Mutations in a minibinder designed against a Chloroflexota cyclic nucleotide-binding domain-containing protein

The binder covered a largely helical surface of the target, a cyclic nucleotide-binding domain-containing protein from Chloroflexota. Leucine, methionine, valine and phenylalanine side chains made much of this surface hydrophobic, with acidic residues and arginines interspersed. Nothing was measured in the laboratory: all structures were computed, and each effect was judged from a model's prediction for the interface.

Target sequence: MAASPKFRQRYGKSQVIFEEGSIGSEMYLIHSGRVLLSVRRNETEQTPLVVLNPGDFFGEMALVDDSPRSTTAAAVEDDTELIVIDRPRFLFMVRQQPEFALSLMHTLCQRLRDMDKRLSPDGASS

Starting binder sequence: SNDEDEEEQEVAALFILFLLKLYQIKLENGGKISDEKIQKEFKKFLIKNGFDPSKYTFKSLFEILLKMFKNYPKVYEVIKKLKKIFLQ

Backbone model:
């Protein structure tokens, strides 16, 4: 089901979606393109953390608590499309689209596996 | 449609995001997280999101997730592993 135009945003290469330390209330789902998450190393340098792909989400902590953004998110390439999901829309999607909760769990599973790989460089662990 | 079923779906979905947060905290602290920290974060999660702390427990939300995903073996096994990590 396509998101309405109000909740769809398109970004160009290197365009910032949000900055570390800012206050936001939305998570984002990547429909196409890629997003880089980074953190400030100092006043002039950023440390890249991860590049996210279509089907990934980010910024979800804004739906769990009111913490400032812990990373800077920027589009890696032109024509990066994001679906913007604030809390009312998140709860609406949960109620109206039973497969949405399953997609959240699939994403959670993928991220936990990726986190385990970073801690266990053996590569043999699943 | 049952308002309790809808609330359960909402809290379960937000709980999925909460589990991601909790796992991140564990990783940032050398693979350790105390039961006290877990319960403190869980209570804050419920209150912040408008859920009654006397209605939901950390354990009962895992049981809700297991029931919800019983027909999705890959997901079900991940939920079981997370339950072992945080409830043992």

The 88-residue binder lay against the target mainly through its first helix, with further contacts from the other three. Each candidate was built on the current lead, initially the starting design, and compared with it.

The first candidate changed binder glutamate 6 to aspartate and lysine 21 to arginine. Glu6 had formed a salt bridge with target Arg95, while Lys21 touched target Met61 and paired with Asp65. The mutations were predicted to be tolerated, and the lead stayed unchanged. Arg21 kept both interactions, whereas the shorter Asp6 touched Arg95 without a salt bridge, suggesting that this bridge was dispensable.

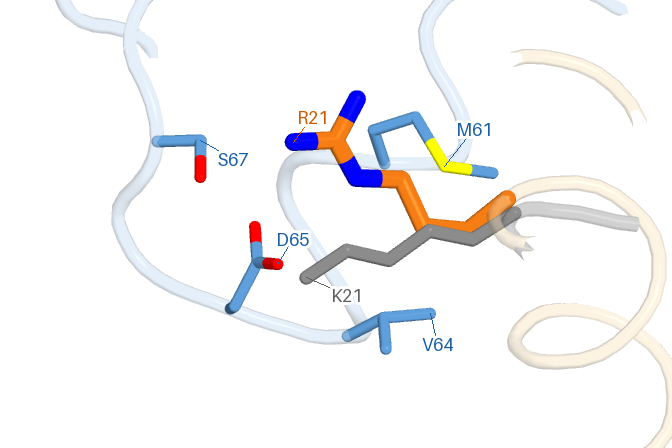
Lysine 21 to arginine near target Met61, Val64, Asp65 and Ser67, with the old side chain gray, the new one orange and target residues blue. In every panel, a dashed line is a polar contact in that particular model; the text counts only contacts that most of the models share.

Binder phenylalanine 18 to tryptophan was combined with phenylalanine 69 to glycine. Phe18 had rested on target Val64, and Phe69, in the third helix, on Ala101, Leu102 and Met105. This candidate ranked level with the lead and was not retained. Trp18 still met Val64, but Gly69 only grazed Leu102. A new contact between binder Met68 and target Met105 may have partly replaced the missing ring.

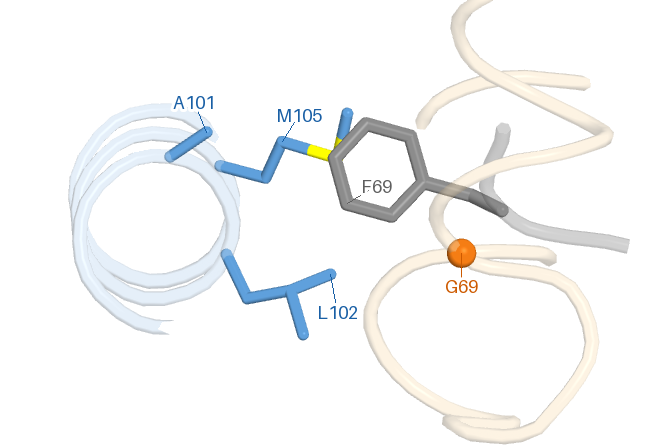
Phenylalanine 69 to glycine near target Ala101, Leu102 and Met105.

In the second helix, binder lysine 48, which formed a salt bridge with target Asp66, was changed to tyrosine. The mutation was predicted to be advantageous, and this candidate became the current lead. Tyr48 hydrogen-bonded to the backbone of target Ala62 and lay along Leu63, Val64, Asp65 and Asp66. This broader fit may have outweighed the loss of the salt bridge and of a hydrogen bond from binder Asn49 to target Val64.

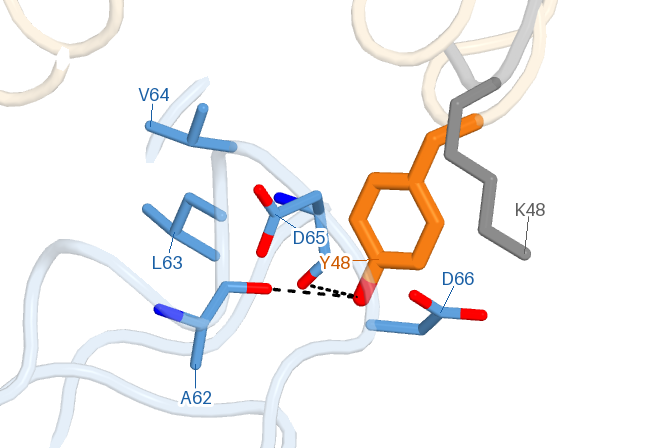
Lysine 48 to tyrosine beside target Ala62, Leu63, Val64, Asp65 and Asp66.

The next candidate changed binder glutamate 10 to valine and phenylalanine 45 to valine. Glu10 had touched target Leu91 and Arg95, and Phe45 had touched Val64. Predicted binding was much weaker, and both were discarded. Val45 still reached Val64, but Val10 met only Leu91, and binder Leu14 lost target Phe90. Either the missing charge near Arg95 or the smaller side chain at position 45 could have been responsible.

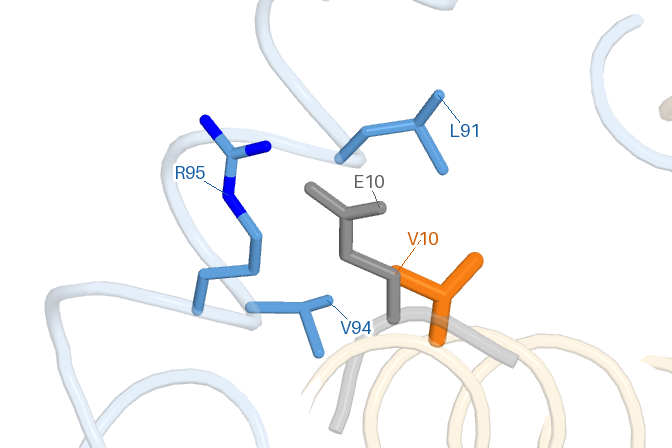
Glutamate 10 to valine near target Leu91, Val94 and Arg95.

Binder glutamate 10 to tyrosine was then paired with alanine 13 to lysine. Ala13 had sat against target Phe90 and Val94, one helical turn from the contacts of Glu10 with Leu91 and Arg95. The pair came out far behind in the prediction and was dropped. Tyr10 met Phe90 and Leu91 but not Arg95, while Lys13 extended to Ala101 and hydrogen-bonded to the Val94 backbone. Removing an acid and adding a base may have been unfavorable so close to an arginine.

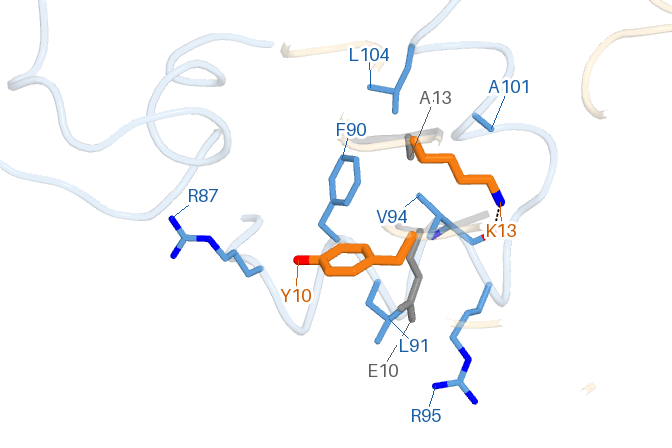
Alanine 13 to lysine and glutamate 10 to tyrosine near target Arg87, Phe90, Leu91, Val94, Arg95, Ala101 and Leu104.

Binder leucine 17, which lay among target Glu60, Leu63 and Phe90, was mutated to histidine. This was predicted to be severely damaging and was not kept. The model could not place the binder reliably, so no new contacts could be assigned. A polar ring plausibly suited this mostly hydrophobic site poorly.

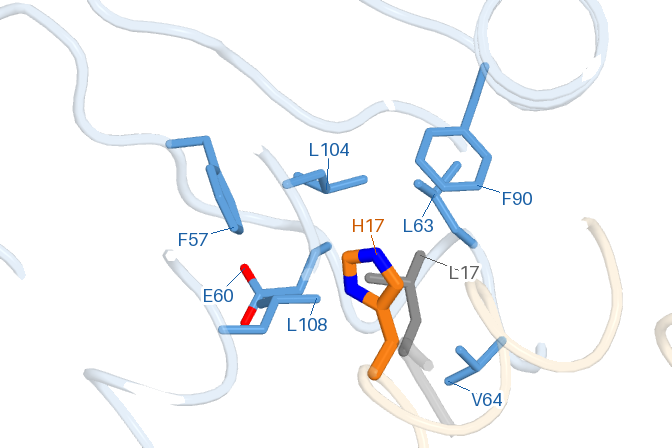
Leucine 17 to histidine with target Phe57, Glu60, Leu63, Val64, Phe90, Leu104 and Leu108.

The same binder position was varied by changing leucine 17 to methionine, together with valine 75 to leucine in the fourth helix, where Val75 touched target Met105. The candidate ranked far lower and was set aside. Met17 kept the leucine's partners and added Val64, Leu104 and Leu108, and Leu75 added His106 and Cys109. However, binder Ile16 lost target Leu104, and Tyr48 lost its hydrogen bond. One or both longer side chains may have displaced their neighbors.

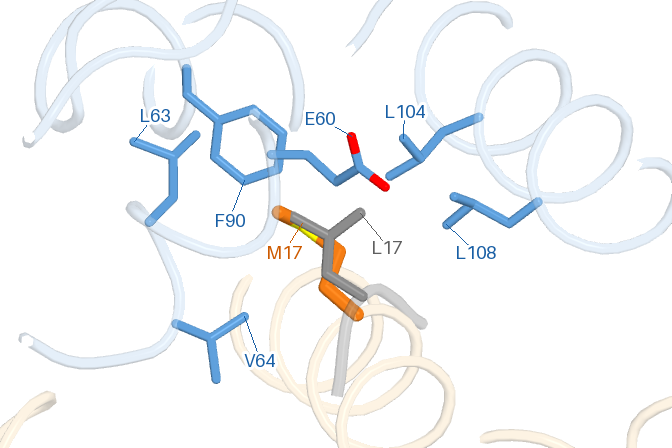
Leucine 17 to methionine among target Glu60, Leu63, Val64, Phe90, Leu104 and Leu108.

Binder phenylalanine 18, in contact with target Val64, was next changed to methionine. Predicted binding was essentially unchanged, and the lead remained. Met18 also touched Val64. Together with the earlier tryptophan, this suggested that various large nonpolar side chains could serve here.

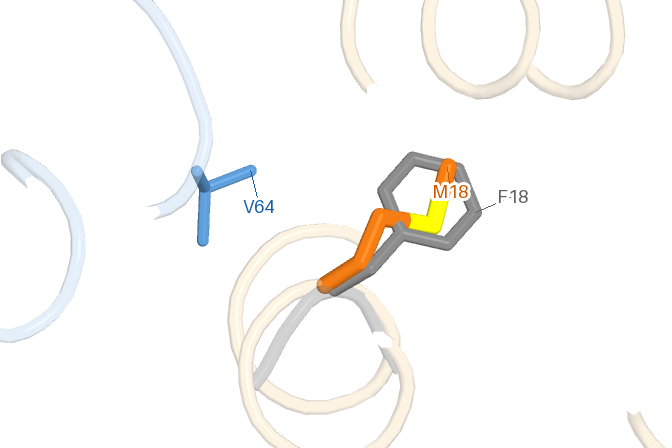
Phenylalanine 18 to methionine beside target Val64.

Another candidate carried binder alanine 13 to proline and isoleucine 16 to valine. Ala13 had faced target Phe90 and Val94, and Ile16 had spanned Leu104, Met105 and Leu108. The mutations were predicted to impair binding greatly, and neither was adopted. Pro13 kept the alanine's contacts, but Val16 reached only Met105. Proline, which cannot donate a backbone hydrogen bond, may have distorted the first helix, and the shorter valine may have added to the cost.

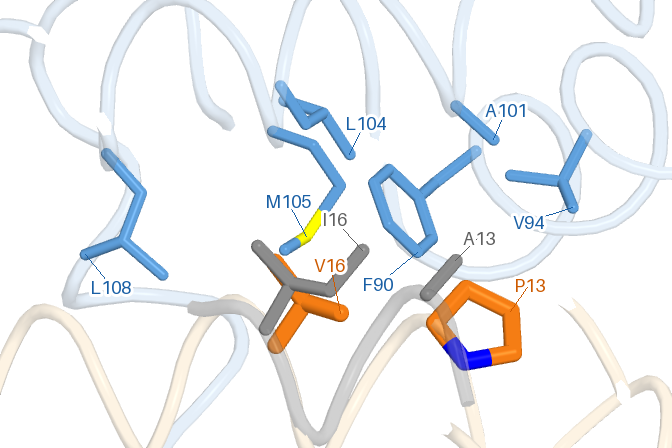
Alanine 13 to proline and isoleucine 16 to valine near target Phe90, Val94, Ala101, Leu104, Met105 and Leu108.

Binder isoleucine 16 to alanine was tested with tyrosine 72 to methionine. Tyr72, in a loop, had touched target Leu102, close to the Leu104, Met105 and Leu108 patch under Ile16. This candidate ranked lower and was dropped. Met72 preserved the Leu102 contact, whereas Ala16, like valine before it, kept only Met105. Poorer coverage of the two leucines was a plausible cause, although position 16 was never changed alone.

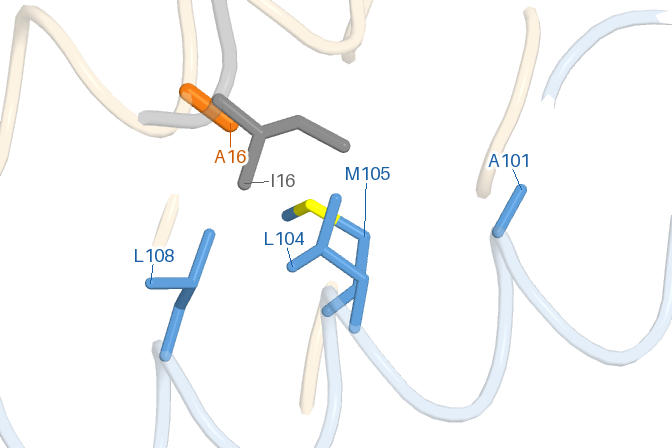
Isoleucine 16 to alanine near target Ala101, Leu104, Met105 and Leu108.

Binder glutamate 10, next to target Leu91 and Arg95, was changed to threonine by itself. Predicted binding was far weaker, so glutamate stayed. Thr10 touched Leu91 and hydrogen-bonded to Arg95. A neutral hydrogen bond apparently could not replace a negative charge near this arginine, in keeping with the valine and tyrosine candidates.

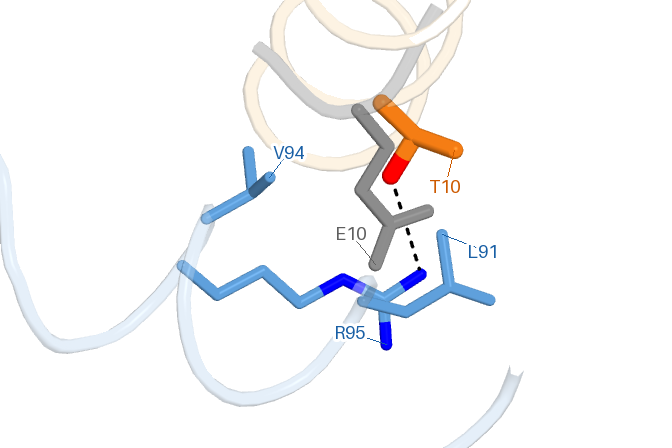
Glutamate 10 to threonine near target Leu91, Val94 and Arg95.

Binder phenylalanine 69 to proline was combined with tyrosine 72 to phenylalanine. Both original rings had touched target Leu102, and Phe69 also met Ala101 and Met105. The combination was predicted to be strongly damaging and was discarded. Pro69 made no consistent contact with the target, and Phe72 shifted to His106. Since glycine had been tolerated at position 69, strain from proline or the change at position 72 seemed a likelier cause than loss of the Phe69 ring.

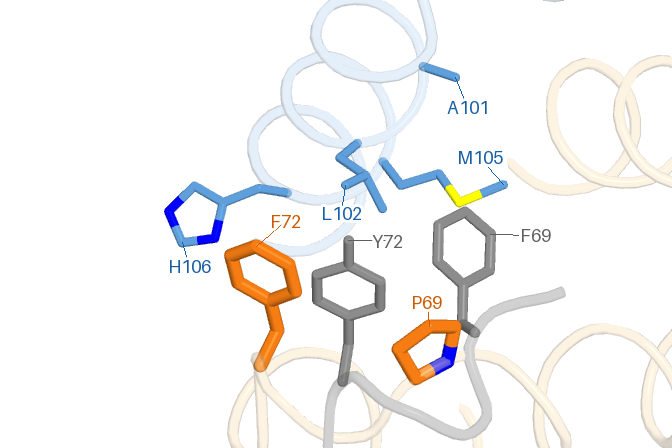
Phenylalanine 69 to proline and tyrosine 72 to phenylalanine near target Ala101, Leu102, Met105 and His106.

Binder lysine 21 to arginine was revisited alongside valine 78 to phenylalanine. Lys21 had engaged target Met61 and Asp65, and Val78, in the fourth helix, had touched Cys109. The candidate came out behind in the prediction and was not kept. Arg21 preserved the salt bridge and Phe78 still met Cys109, but binder Tyr23 lost its hydrogen bond to target Asp116, and Ile16 lost Leu108. The earlier tolerance of Arg21 pointed toward the phenylalanine as the cause.

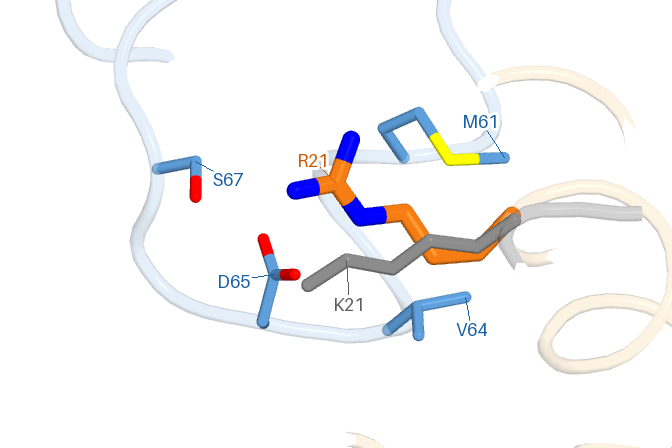
Lysine 21 to arginine beside target Met61, Val64, Asp65 and Ser67.

Valine 78 to phenylalanine was then made alone, again at the binder's contact with target Cys109. It ranked far lower, and valine was retained. Phe78 touched Leu112 and Arg113 as well as Cys109. The ring may have been too bulky here, but the contacts did not explain the loss, or why it was milder with Arg21.

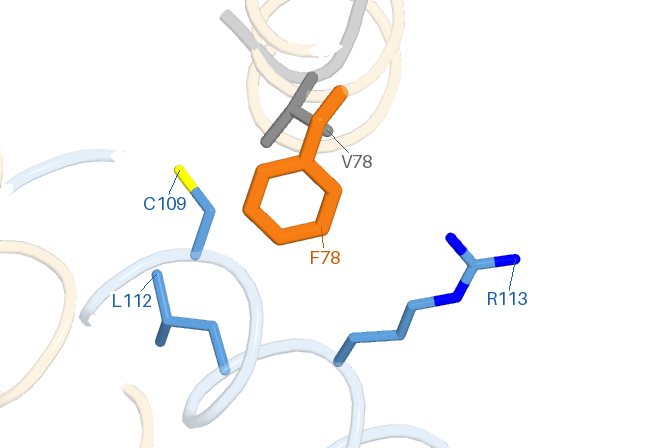
Valine 78 to phenylalanine near target Cys109, Leu112 and Arg113.

In the first helix, binder leucine 20 to methionine was paired with tyrosine 23 to alanine. Leu20 had touched target Leu108 and Arg111, while Tyr23 lay on Leu112 and Met115 and hydrogen-bonded to Asp116. The pair was predicted to improve binding and was carried into the current lead. Met20 reached Phe57, Glu60, Leu104 and Leu108, and Ala23 kept only Leu112. Binder Gln9 gained target Arg95, and Leu19 gained Leu108. A flexible methionine and the removal of a bulky ring may have let the helix settle differently, though their contributions were not separated.

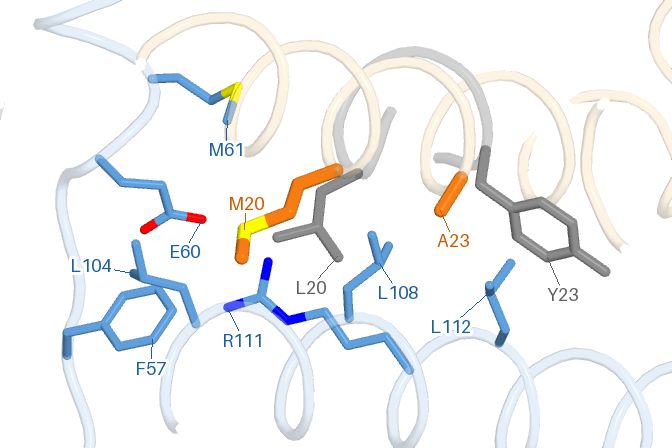
Leucine 20 to methionine and tyrosine 23 to alanine near target Phe57, Glu60, Met61, Leu104, Leu108, Arg111 and Leu112.

On this lead, binder glutamate 10, now touching only target Leu91, was changed to tyrosine alone. The mutation was predicted to impair binding severely and was not adopted. Tyr10 kept Leu91 and hydrogen-bonded to Arg95, while binder Gln9 lost its contact with that arginine. As with the other neutral replacements, the missing charge may have mattered, even without a direct salt bridge.

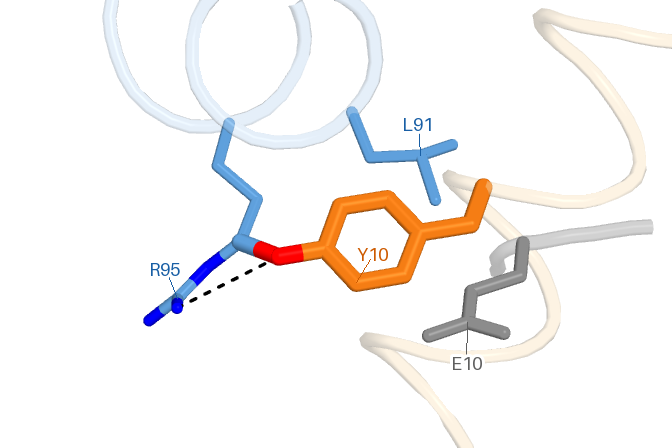
Glutamate 10 to tyrosine beside target Leu91 and Arg95.

Binder tyrosine 48 to asparagine was combined with isoleucine 79 to threonine. By this stage Tyr48 touched only target Asp65, and Ile79 touched Met105. Predicted binding was stronger, and the candidate became the current lead. Asn48 had no persistent target contact, and Thr79 remained against Met105. The tyrosine had perhaps become dispensable, but the contacts did not account for the gain, and neither mutation could be credited alone.

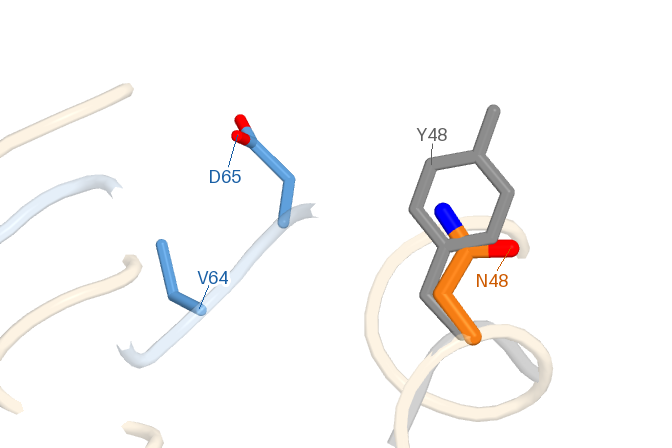
Tyrosine 48 to asparagine near target Val64 and Asp65.

This was the best design overall. It ranked far higher than the start and had a confidently predicted interface, differing by leucine 20 to methionine, tyrosine 23 to alanine, lysine 48 to asparagine and isoleucine 79 to threonine.

Final binder sequence: SNDEDEEEQEVAALFILFLMKLAQIKLENGGKISDEKIQKEFKKFLINNGFDPSKYTFKSLFEILLKMFKNYPKVYEVTKKLKKIFLQ

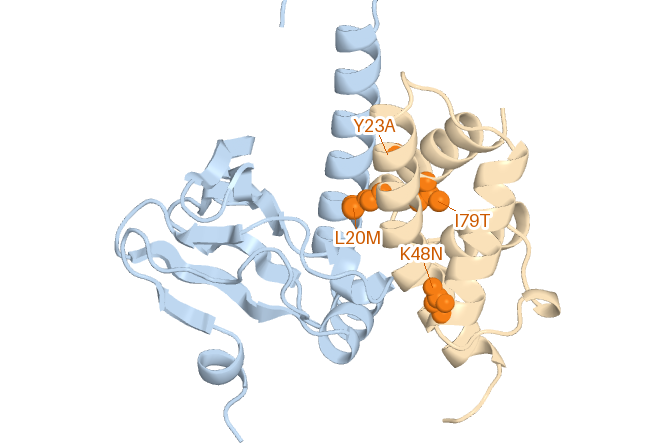
The final complex, with the target pale blue, the binder pale orange and side chains that differ from the start shown as orange spheres.

The predictions favored a binder whose first helix lays hydrophobic side chains across target Leu63, Val64, Phe90, Leu91, Val94, Leu104 and Leu108. On that helix they favored glutamate at position 10 near target Arg95, a small alanine at 13, isoleucine at 16, leucine at 17, and methionine at 20 together with alanine at 23. Position 18 accepted other large nonpolar residues, and lysine or arginine at 21 could pair with target Asp65. In the final model, binder Asn49 hydrogen-bonded to target Val64 and Arg87, while Val75, Val78, Thr79 and Leu82 in the fourth helix gathered around target Met105. Position 48 needed no target contact in that design. The clearest things to avoid were neutral replacements for Glu10, histidine at 17 and phenylalanine at 78. On the less certain evidence of paired mutations, the predictions also disfavored prolines within the helices, lysine at 13, smaller side chains at 16, and methionine at 17 with leucine at 75. Extra contacts alone did not ensure stronger predicted binding.